The starting design is a nanobody that sits against a largely helical surface of its target, a DNA-binding transcriptional regulator of the FrmR family. The structures here are computed, and every verdict on binding comes from a prediction of interface quality, not a measurement.

Target sequence: MTTQPHTPTQATTAAPTRGYTATKDQLLTRIRRIEGQVRGIEKMVEDDRYCIDVLTQISAIQAALDKVGLGLLDGHARHCMHEGAEQGRSDQMATEMMAAVGRLMKRG

Starting nanobody: EVQLVESGGGLVQPGRSLTLSCAASGFTVSNALLGWYRQAPGKQRELVAAILRRGTLGADSVKGRFTISRDNAKNSIYLQMNSLRPEDTALYYCAAYDRSTAARYWGQGTQVTVSS

Computed backbone of the complex, before any changes:
């Protein structure tokens, strides 16, 4: 146990091995909903629906994917603050987080 | 109508401090991804600090010198800038991603100039 001190990893029912483990079920539920939305736009195109209606649904899917991405980032940020500080890698993890956050905020 | 309005920029001497403010209207900052970007002449806009739900981040170039914060009661975001250097000279933008609408907003920018 040389570099893995017992950081205050969480007060959840399980010690997450990933930053998003505590919210994994919520993320998977959102992903499965998105999967249905994608099948929905496939059906709309097959039925020759008006293109603006299809684009509106694409925008909704993009917003839903953003929520998944943000959930992953929020979980990873919590993990980085606890694990990185304890392992002396907080600078690298913070740099990776800054890049990911920067890309998400600029998209659109 | 959503607005982000920055203020607090100006001309300051190296080593001094400055606090930037960003007043938000039309959305609630408490559940948003919040950040401050800066853009120096001829350079790309770069994220210097961000608030996520459970923490804050700062770029290596400003580590230990800049602190981002949020005041939910005033619906405002702040950037405390300490130990300012000439290379911090830039146009500073407040930015938000509203988690409820997935909309992205930018302020107009406030100029910070650090020189003797």
């Amino acid at each position: 146990m040389t570099t893995q001190p017992h950081t205050p990893t969480q007060a959840t029912t399980a010690a997450p091995t990933r930053g998003y483990t505590a919210t994994k079920d919520q993320l998977l539920t959102r992903i499965r909903r998105i999967e249905g939305q994608v099948r929905g736009i496939e059906k709309m195109v097959e039925d020759d629906r008006y293109c603006i209606d299809v684009l509106t649904q694409i925008s909704a899917i993009q917003a839903a994917l953003d929520k998944v991405g943000l959930g992953l980032l929020d979980g990873h940020a919590r993990h980085c603050m606890h694990e990185g500080a304890e392992q002396g890698r907080s600078d690298q993890m913070a740099t990776e987080m800054m890049a990911a956050v920067g890309r998400l905020m600029k998209r659109g | 109508e959503v607005q982000l309005v920055e203020s607090g920029g100006g001309l300051v001497q190296p080593g001094r401090s400055l606090t930037l403010s960003c007043a938000a209207s039309g959305f609630t900052v408490s559940n948003a991804l919040l950040g401050w970007y800066r853009q120096a002449p001829g350079k790309q806009r770069e994220l210097v600090a961000a608030i996520l739900r459970r923490g804050t981040l700062g770029a290596d170039s400003v580590k230990g010198r800049f602190t981002i914060s949020r005041d939910n009661a005033k619906n405002s975001i702040y950037l405390q800038m300490n130990s300012l250097r000439p290379e911090d000279t830039a146009l500073y933008y407040c930015a938000a991603y509203d988690r409820s609408t997935a909309a992205r907003y930018w302020g107009q920018g406030t100029q910070v100039t650090v020189s003797s």

Numbering runs sequentially along each chain, with no antibody scheme, and residues belong to the nanobody unless marked as the target's. Leu33 in CDR1, Leu47 in the framework, and Leu52 and Leu57 in CDR2 cover a hydrophobic patch that includes target Leu70, Leu73, Met97, Met98, Val101 and Met105. Salt bridges lie around it: Arg53 and Arg99 pair with target Asp74, Arg104 with target Asp66, and Lys63 with target Asp91.

Round 1 tries Leu52Arg, replacing a CDR2 leucine that rests on target Leu73. The substitution is expected to reduce affinity sharply, and the starting design stays. No reliable binding pose emerges, plausibly because a charged side chain is costly to bury against a hydrophobic surface.

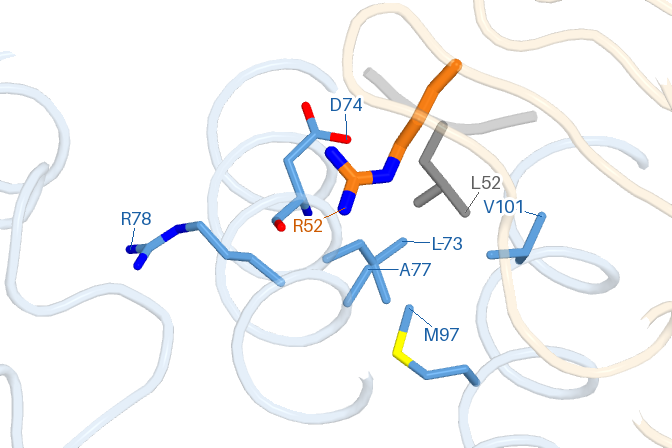
Leu52Arg overlaid on the earlier pose, with the old side chain in gray, the new one in orange, and target residues including Leu73, Met97 and Val101 in blue. Each close-up shows one of several predicted models, with close polar atoms joined by dashes; the text goes by what most predictions agree on, which may be fewer bonds.

Round 2 combines Arg53Tyr in CDR2 with Ala96Met and Tyr97His in CDR3. Arg53 pairs with target Asp74, Ala96 grazes target Met105, and Tyr97 lies against target Asp66, Leu70 and Leu104. A large loss of affinity is expected, so none is kept. The variant cannot be placed with confidence. A lost charge pair, crowding at 96 or a more polar ring at 97 could each contribute.

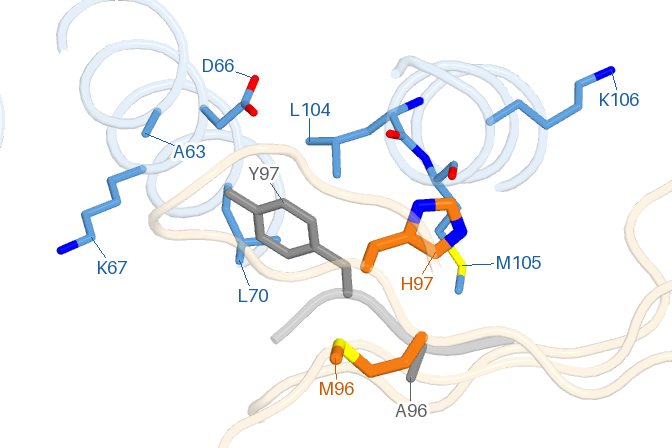
Tyr97His and Ala96Met overlaid on the earlier pose, near target Asp66, Leu70, Leu104 and Met105.

In round 3, Leu57Thr shortens a CDR2 side chain that nestles against target Met97 and Met98. This is expected to reduce affinity greatly, and leucine stays. There is no dependable pose to inspect, but threonine is probably too short and polar to cover the two methionines.

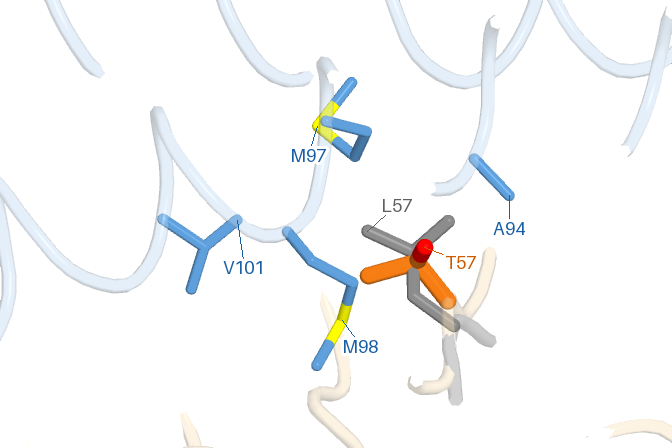
Leu57Thr beside target Ala94, Met97, Met98 and Val101.

Round 4 makes Arg54Gln, Ala59Phe and Arg104Gln. In CDR2, Arg54 sits near the like charge of target Arg78, and Ala59 brushes target Met98. In CDR3, Arg104 pairs with target Asp66 and hydrogen-bonds to the backbone of target Leu104 and Arg107. Expected affinity falls steeply, and the set is dropped. With no trustworthy pose, the loss of Arg104's network is a reasonable suspect, though the bulky phenylalanine could also be responsible.

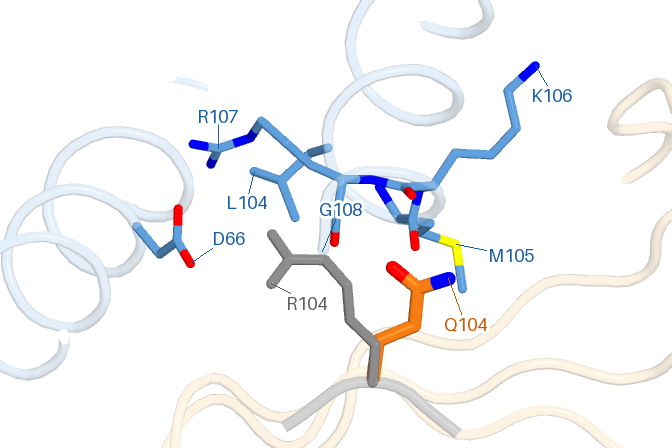
Arg104Gln overlaid on the earlier pose, near target Asp66, Leu104 and Arg107.

Round 5 changes only the arginine near target Arg78, with Arg54Pro. Affinity is expected to stay about the same, so the start remains the best design so far. Proline removes the like charge and settles against target Ala77 and Arg78. Losses elsewhere may offset that: Arg53 gives up its salt bridge, and framework Tyr37 loses its contacts with target Gly102 and Lys106.

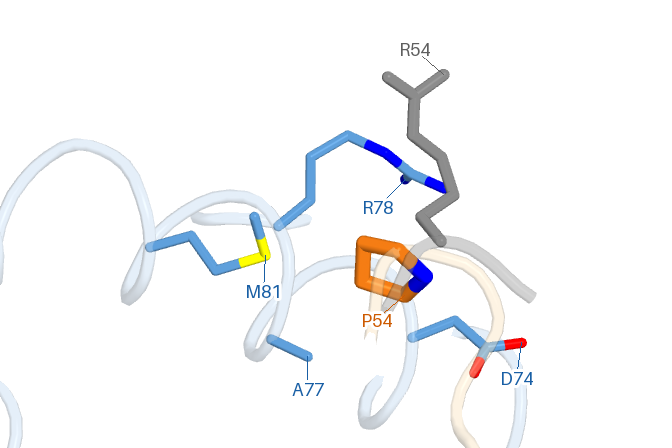
Arg54Pro with target Asp74, Ala77, Arg78 and Met81.

Round 6 brings Arg53Asp, Gly58Asn and Tyr97Phe. Arg53 pairs with target Asp74, Gly58 in CDR2 skims target Met98, and Tyr97 leans on target Asp66, Leu70 and Leu104. Together they are expected to enhance affinity, and all three carry forward. Asp53 still touches target Asp74 but forms its salt bridge with target Arg78. Phe97 keeps the same neighbors without a hydroxyl, and Asn58 remains marginal. Elsewhere, Leu57 reaches target Ala94 and the Ser100 backbone hydrogen-bonds to target Lys67, while Tyr37 and Asp60 lose hydrogen bonds. The new charge pair or the less polar ring may help, but their effects cannot be separated.

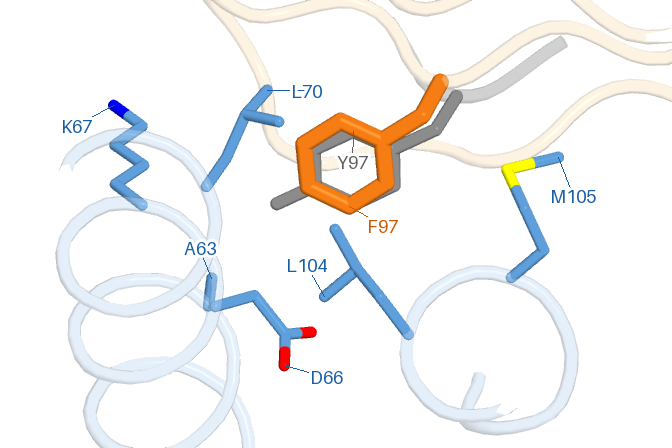
Tyr97Phe among target Asp66, Leu70, Leu104 and Met105.

Round 7 applies Asp53Arg and Phe97Leu, replacing the partner of target Arg78 and the ring against target Asp66, Leu70 and Leu104. Expected affinity rises, making this the best design so far. Arg53 pairs with target Asp74 again, and Leu33 gains contact with target Leu73. Leu97 keeps both target leucines but no longer touches the aspartate, which may be a better match for a nonpolar side chain. Because position 53 is back where it began, the predicted gain over the start rests on Gly58Asn and Tyr97Leu.

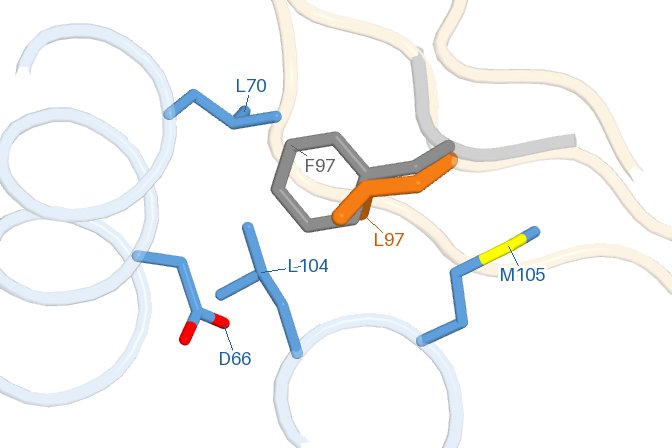
Phe97Leu with target Asp66, Leu70, Leu104 and Met105.

Round 8 tests Arg99Tyr in CDR3, where arginine lies along target Leu70 and pairs with target Asp74. The substitution is expected to reduce affinity and is set aside. Tyrosine keeps the leucine contact, but neither it nor Arg53 makes a salt bridge to the aspartate. Packing alone apparently cannot replace the positive charge.

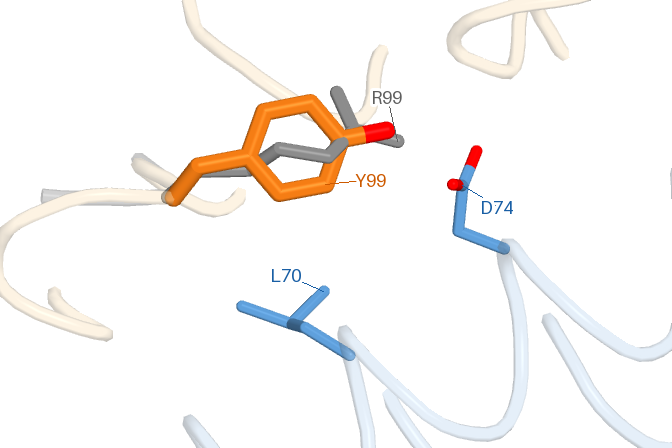
Arg99Tyr next to target Leu70 and Asp74.

Round 9 pairs Ala102Lys with Arg104Glu in CDR3. Ala102 sits against target Ala63 and Asp66, while Arg104 bridges to that same aspartate and hydrogen-bonds to the backbone near the target's C-terminus. Much weaker binding is predicted, and neither is retained. No convincing pose is found. Glutamate would likely repel the aspartate, and lysine may not fit in alanine's space.

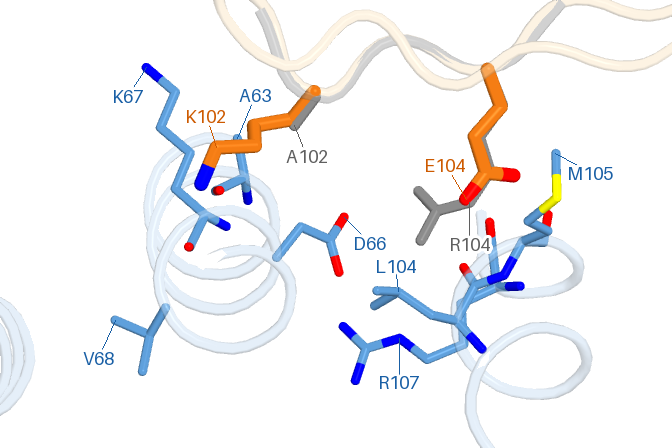
Arg104Glu and Ala102Lys overlaid on the earlier pose, near target Ala63, Asp66, Lys67 and Arg107.

Round 10 stays in CDR3 with Arg99Thr, Ala102Ser and Ala103Gly. Arg99 engages target Leu70 and Asp74, Ala102 meets target Ala63 and Asp66, and Ala103 has no consistent contact. The trio is expected to reduce affinity and is not kept. Ser102 gains a hydrogen bond to target Asp66, while Thr99 keeps target Leu70 but loses the salt bridge. That loss echoes round 8, although glycine could also loosen the loop.

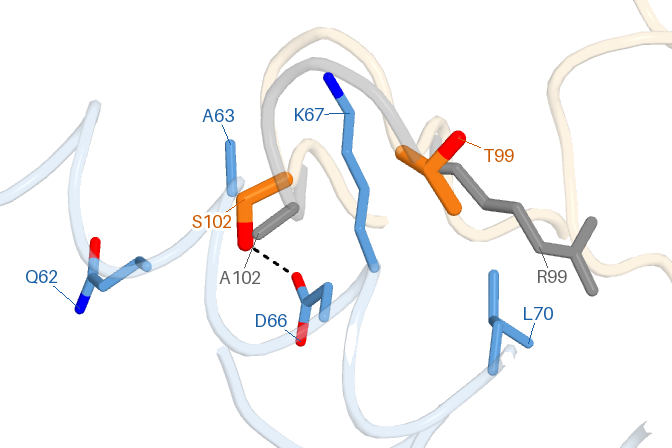
Ala102Ser and Arg99Thr, with the old binder overlaid on the new pose, near target Gln62, Ala63, Asp66 and Leu70.

Round 11 introduces Arg53Lys, Gly55Ala and Thr101Arg. Arg53 pairs with target Asp74, Gly55 in CDR2 just reaches target Met81, and Thr101 in CDR3 lightly touches target Ala63 and Lys67. Predicted affinity drops a long way, so the best design so far stands. The variant has no reliable pose to explain this. Arginine near target Lys67 might be repelled, or CDR2 might need glycine's backbone freedom.

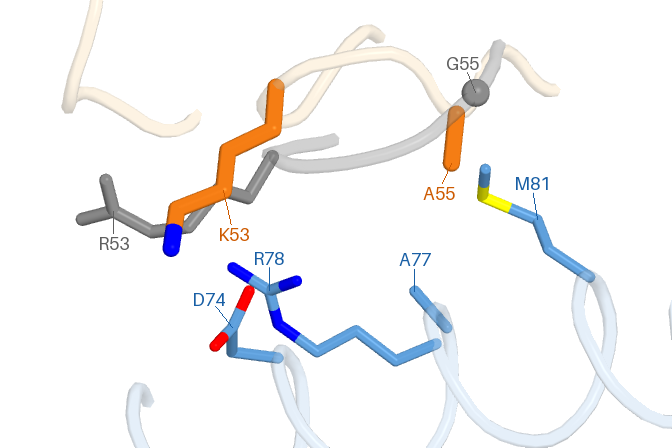
Arg53Lys and Gly55Ala beside target Asp74, Ala77, Arg78 and Met81.

In round 12 the substitutions are Leu97Tyr, Arg99Ala and Thr101Ser. Leu97 contacts target Leu70 and Leu104, Arg99 contacts target Leu70 and Asp74, and Thr101 lies at the fringe by target Ala63 and Lys67. They are expected to reduce affinity severely and are discarded. Tyr97 hydrogen-bonds to target Asp66 but leaves target Leu104, Ala99 loses the salt bridge and most of its packing, and Ser101 makes no lasting contact. The added hydrogen bond seems poor compensation for those losses.

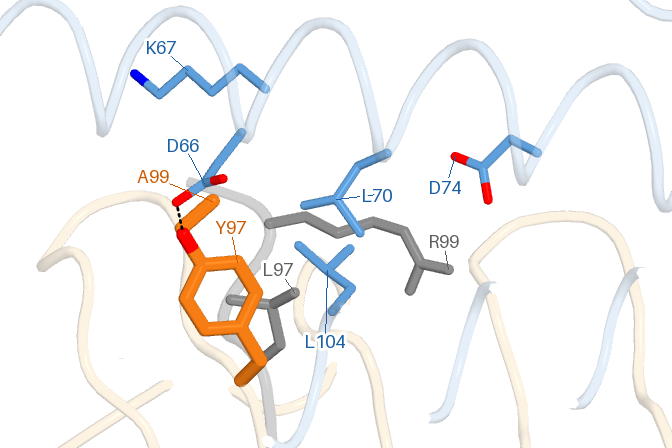
Leu97Tyr and Arg99Ala with target Asp66, Leu70, Asp74 and Leu104.

Round 13 makes Ala102Asp alone, at the small side chain facing target Ala63 and Asp66. A large reduction in affinity is expected, and alanine stays. Asp102 does form a salt bridge with target Lys67, but Ser100 loses its backbone hydrogen bond to that lysine, and Leu33 and Leu57 lose some packing. A carboxylate so near target Asp66 may cost more than the new pair returns.

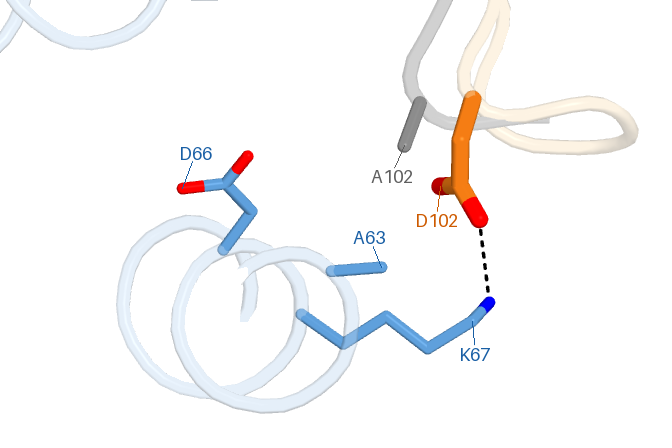
Ala102Asp beside target Ala63, Asp66 and Lys67.

Round 14 groups Leu52Arg, Asn58Val and Arg104Gln. Leu52 now rests on target Met97, Asn58 grazes target Met98, and Arg104 holds target Asp66 and the C-terminal backbone. The combination is expected to reduce affinity heavily and goes no further. It yields no credible pose. Leu52Arg was damaging by itself in round 1 and could be enough here, so the cost of the other two is unclear.

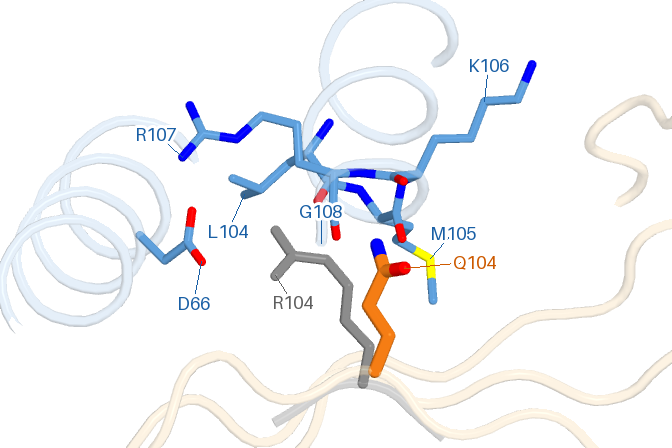
Arg104Gln overlaid on the earlier pose, with target Asp66, Leu104, Met105 and Arg107.

Round 15 tries Arg54Pro on the round 7 design, where Arg54 still lies near target Arg78. It is expected to enhance affinity and is carried forward. Pro54 fits against target Ala77, Arg78 and now Met81, although Arg53 again loses its salt bridge. Unlike in round 5, Tyr37 loses nothing. That difference and the added methionine contact may explain why trading a repelling charge for a compact ring pays off in this background.

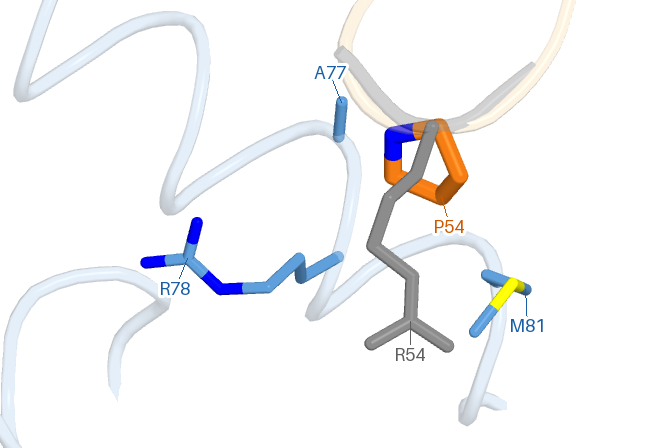
Arg54Pro with target Ala77, Arg78 and Met81.

Round 16 makes Ala96Val, Leu97Ile and Arg104Phe. Ala96 brushes target Met105, Leu97 lies on target Leu70 and Leu104, and Arg104 links target Asp66 with the backbone of target Leu104 and Met105. Affinity is expected to fall sharply, so none is adopted. The pose is too uncertain to read. Phenylalanine cannot supply arginine's polar bonds, and two adjacent β-branched residues may also strain the base of CDR3.

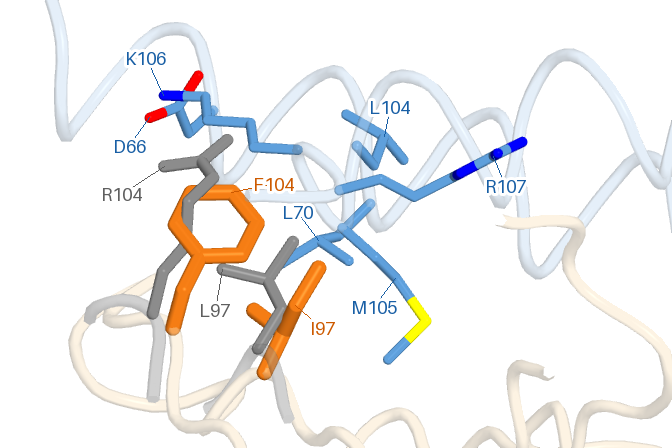
Arg104Phe and Leu97Ile near target Asp66, Leu70, Leu104 and Arg107.

The best design overall comes from round 15 and differs from the start by Arg54Pro, Gly58Asn and Tyr97Leu. It is expected to bind far more strongly than the start, though confidence in its modelled interface is only moderate.

Final nanobody: EVQLVESGGGLVQPGRSLTLSCAASGFTVSNALLGWYRQAPGKQRELVAAILRPGTLNADSVKGRFTISRDNAKNSIYLQMNSLRPEDTALYYCAALDRSTAARYWGQGTQVTVSS

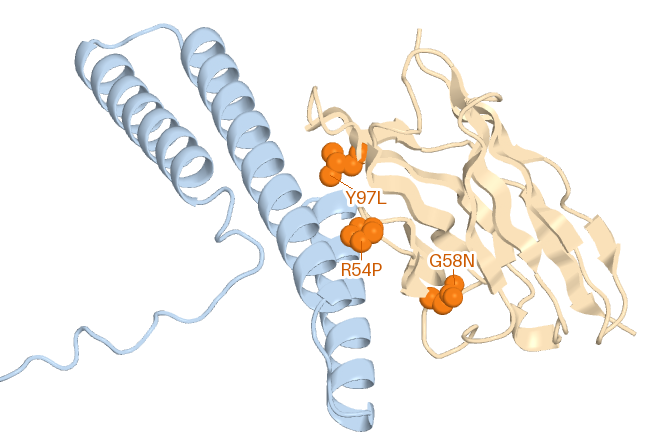
The whole final complex, with the target in pale blue, the nanobody in pale orange, and the side chains from Arg54Pro, Gly58Asn and Tyr97Leu as orange spheres.

For this target, the predictions favor a hydrophobic center. Leucines at 33, 47, 52, 57 and 97 cover the target's leucine- and methionine-rich helices, and single substitutions argue against a positive charge at 52 or a short polar residue at 57. Leucine looks the best of the residues tried at 97, though it was never tested alone. At 54, proline against target Ala77, Arg78 and Met81 matches or beats arginine, depending on the rest of the design.

Around that center, the predictions favor arginines facing the target's aspartates: Arg99 for target Asp74, and Arg104 for target Asp66 and the nearby backbone. Every variant lacking either fares worse, although 104 only ever changes alongside other positions. The salt bridge from 53 appears more dispensable. Position 102 is best left as a small, uncharged alanine, and a new hydrogen bond or salt bridge is best avoided when it comes at the expense of the leucine packing or those two arginines.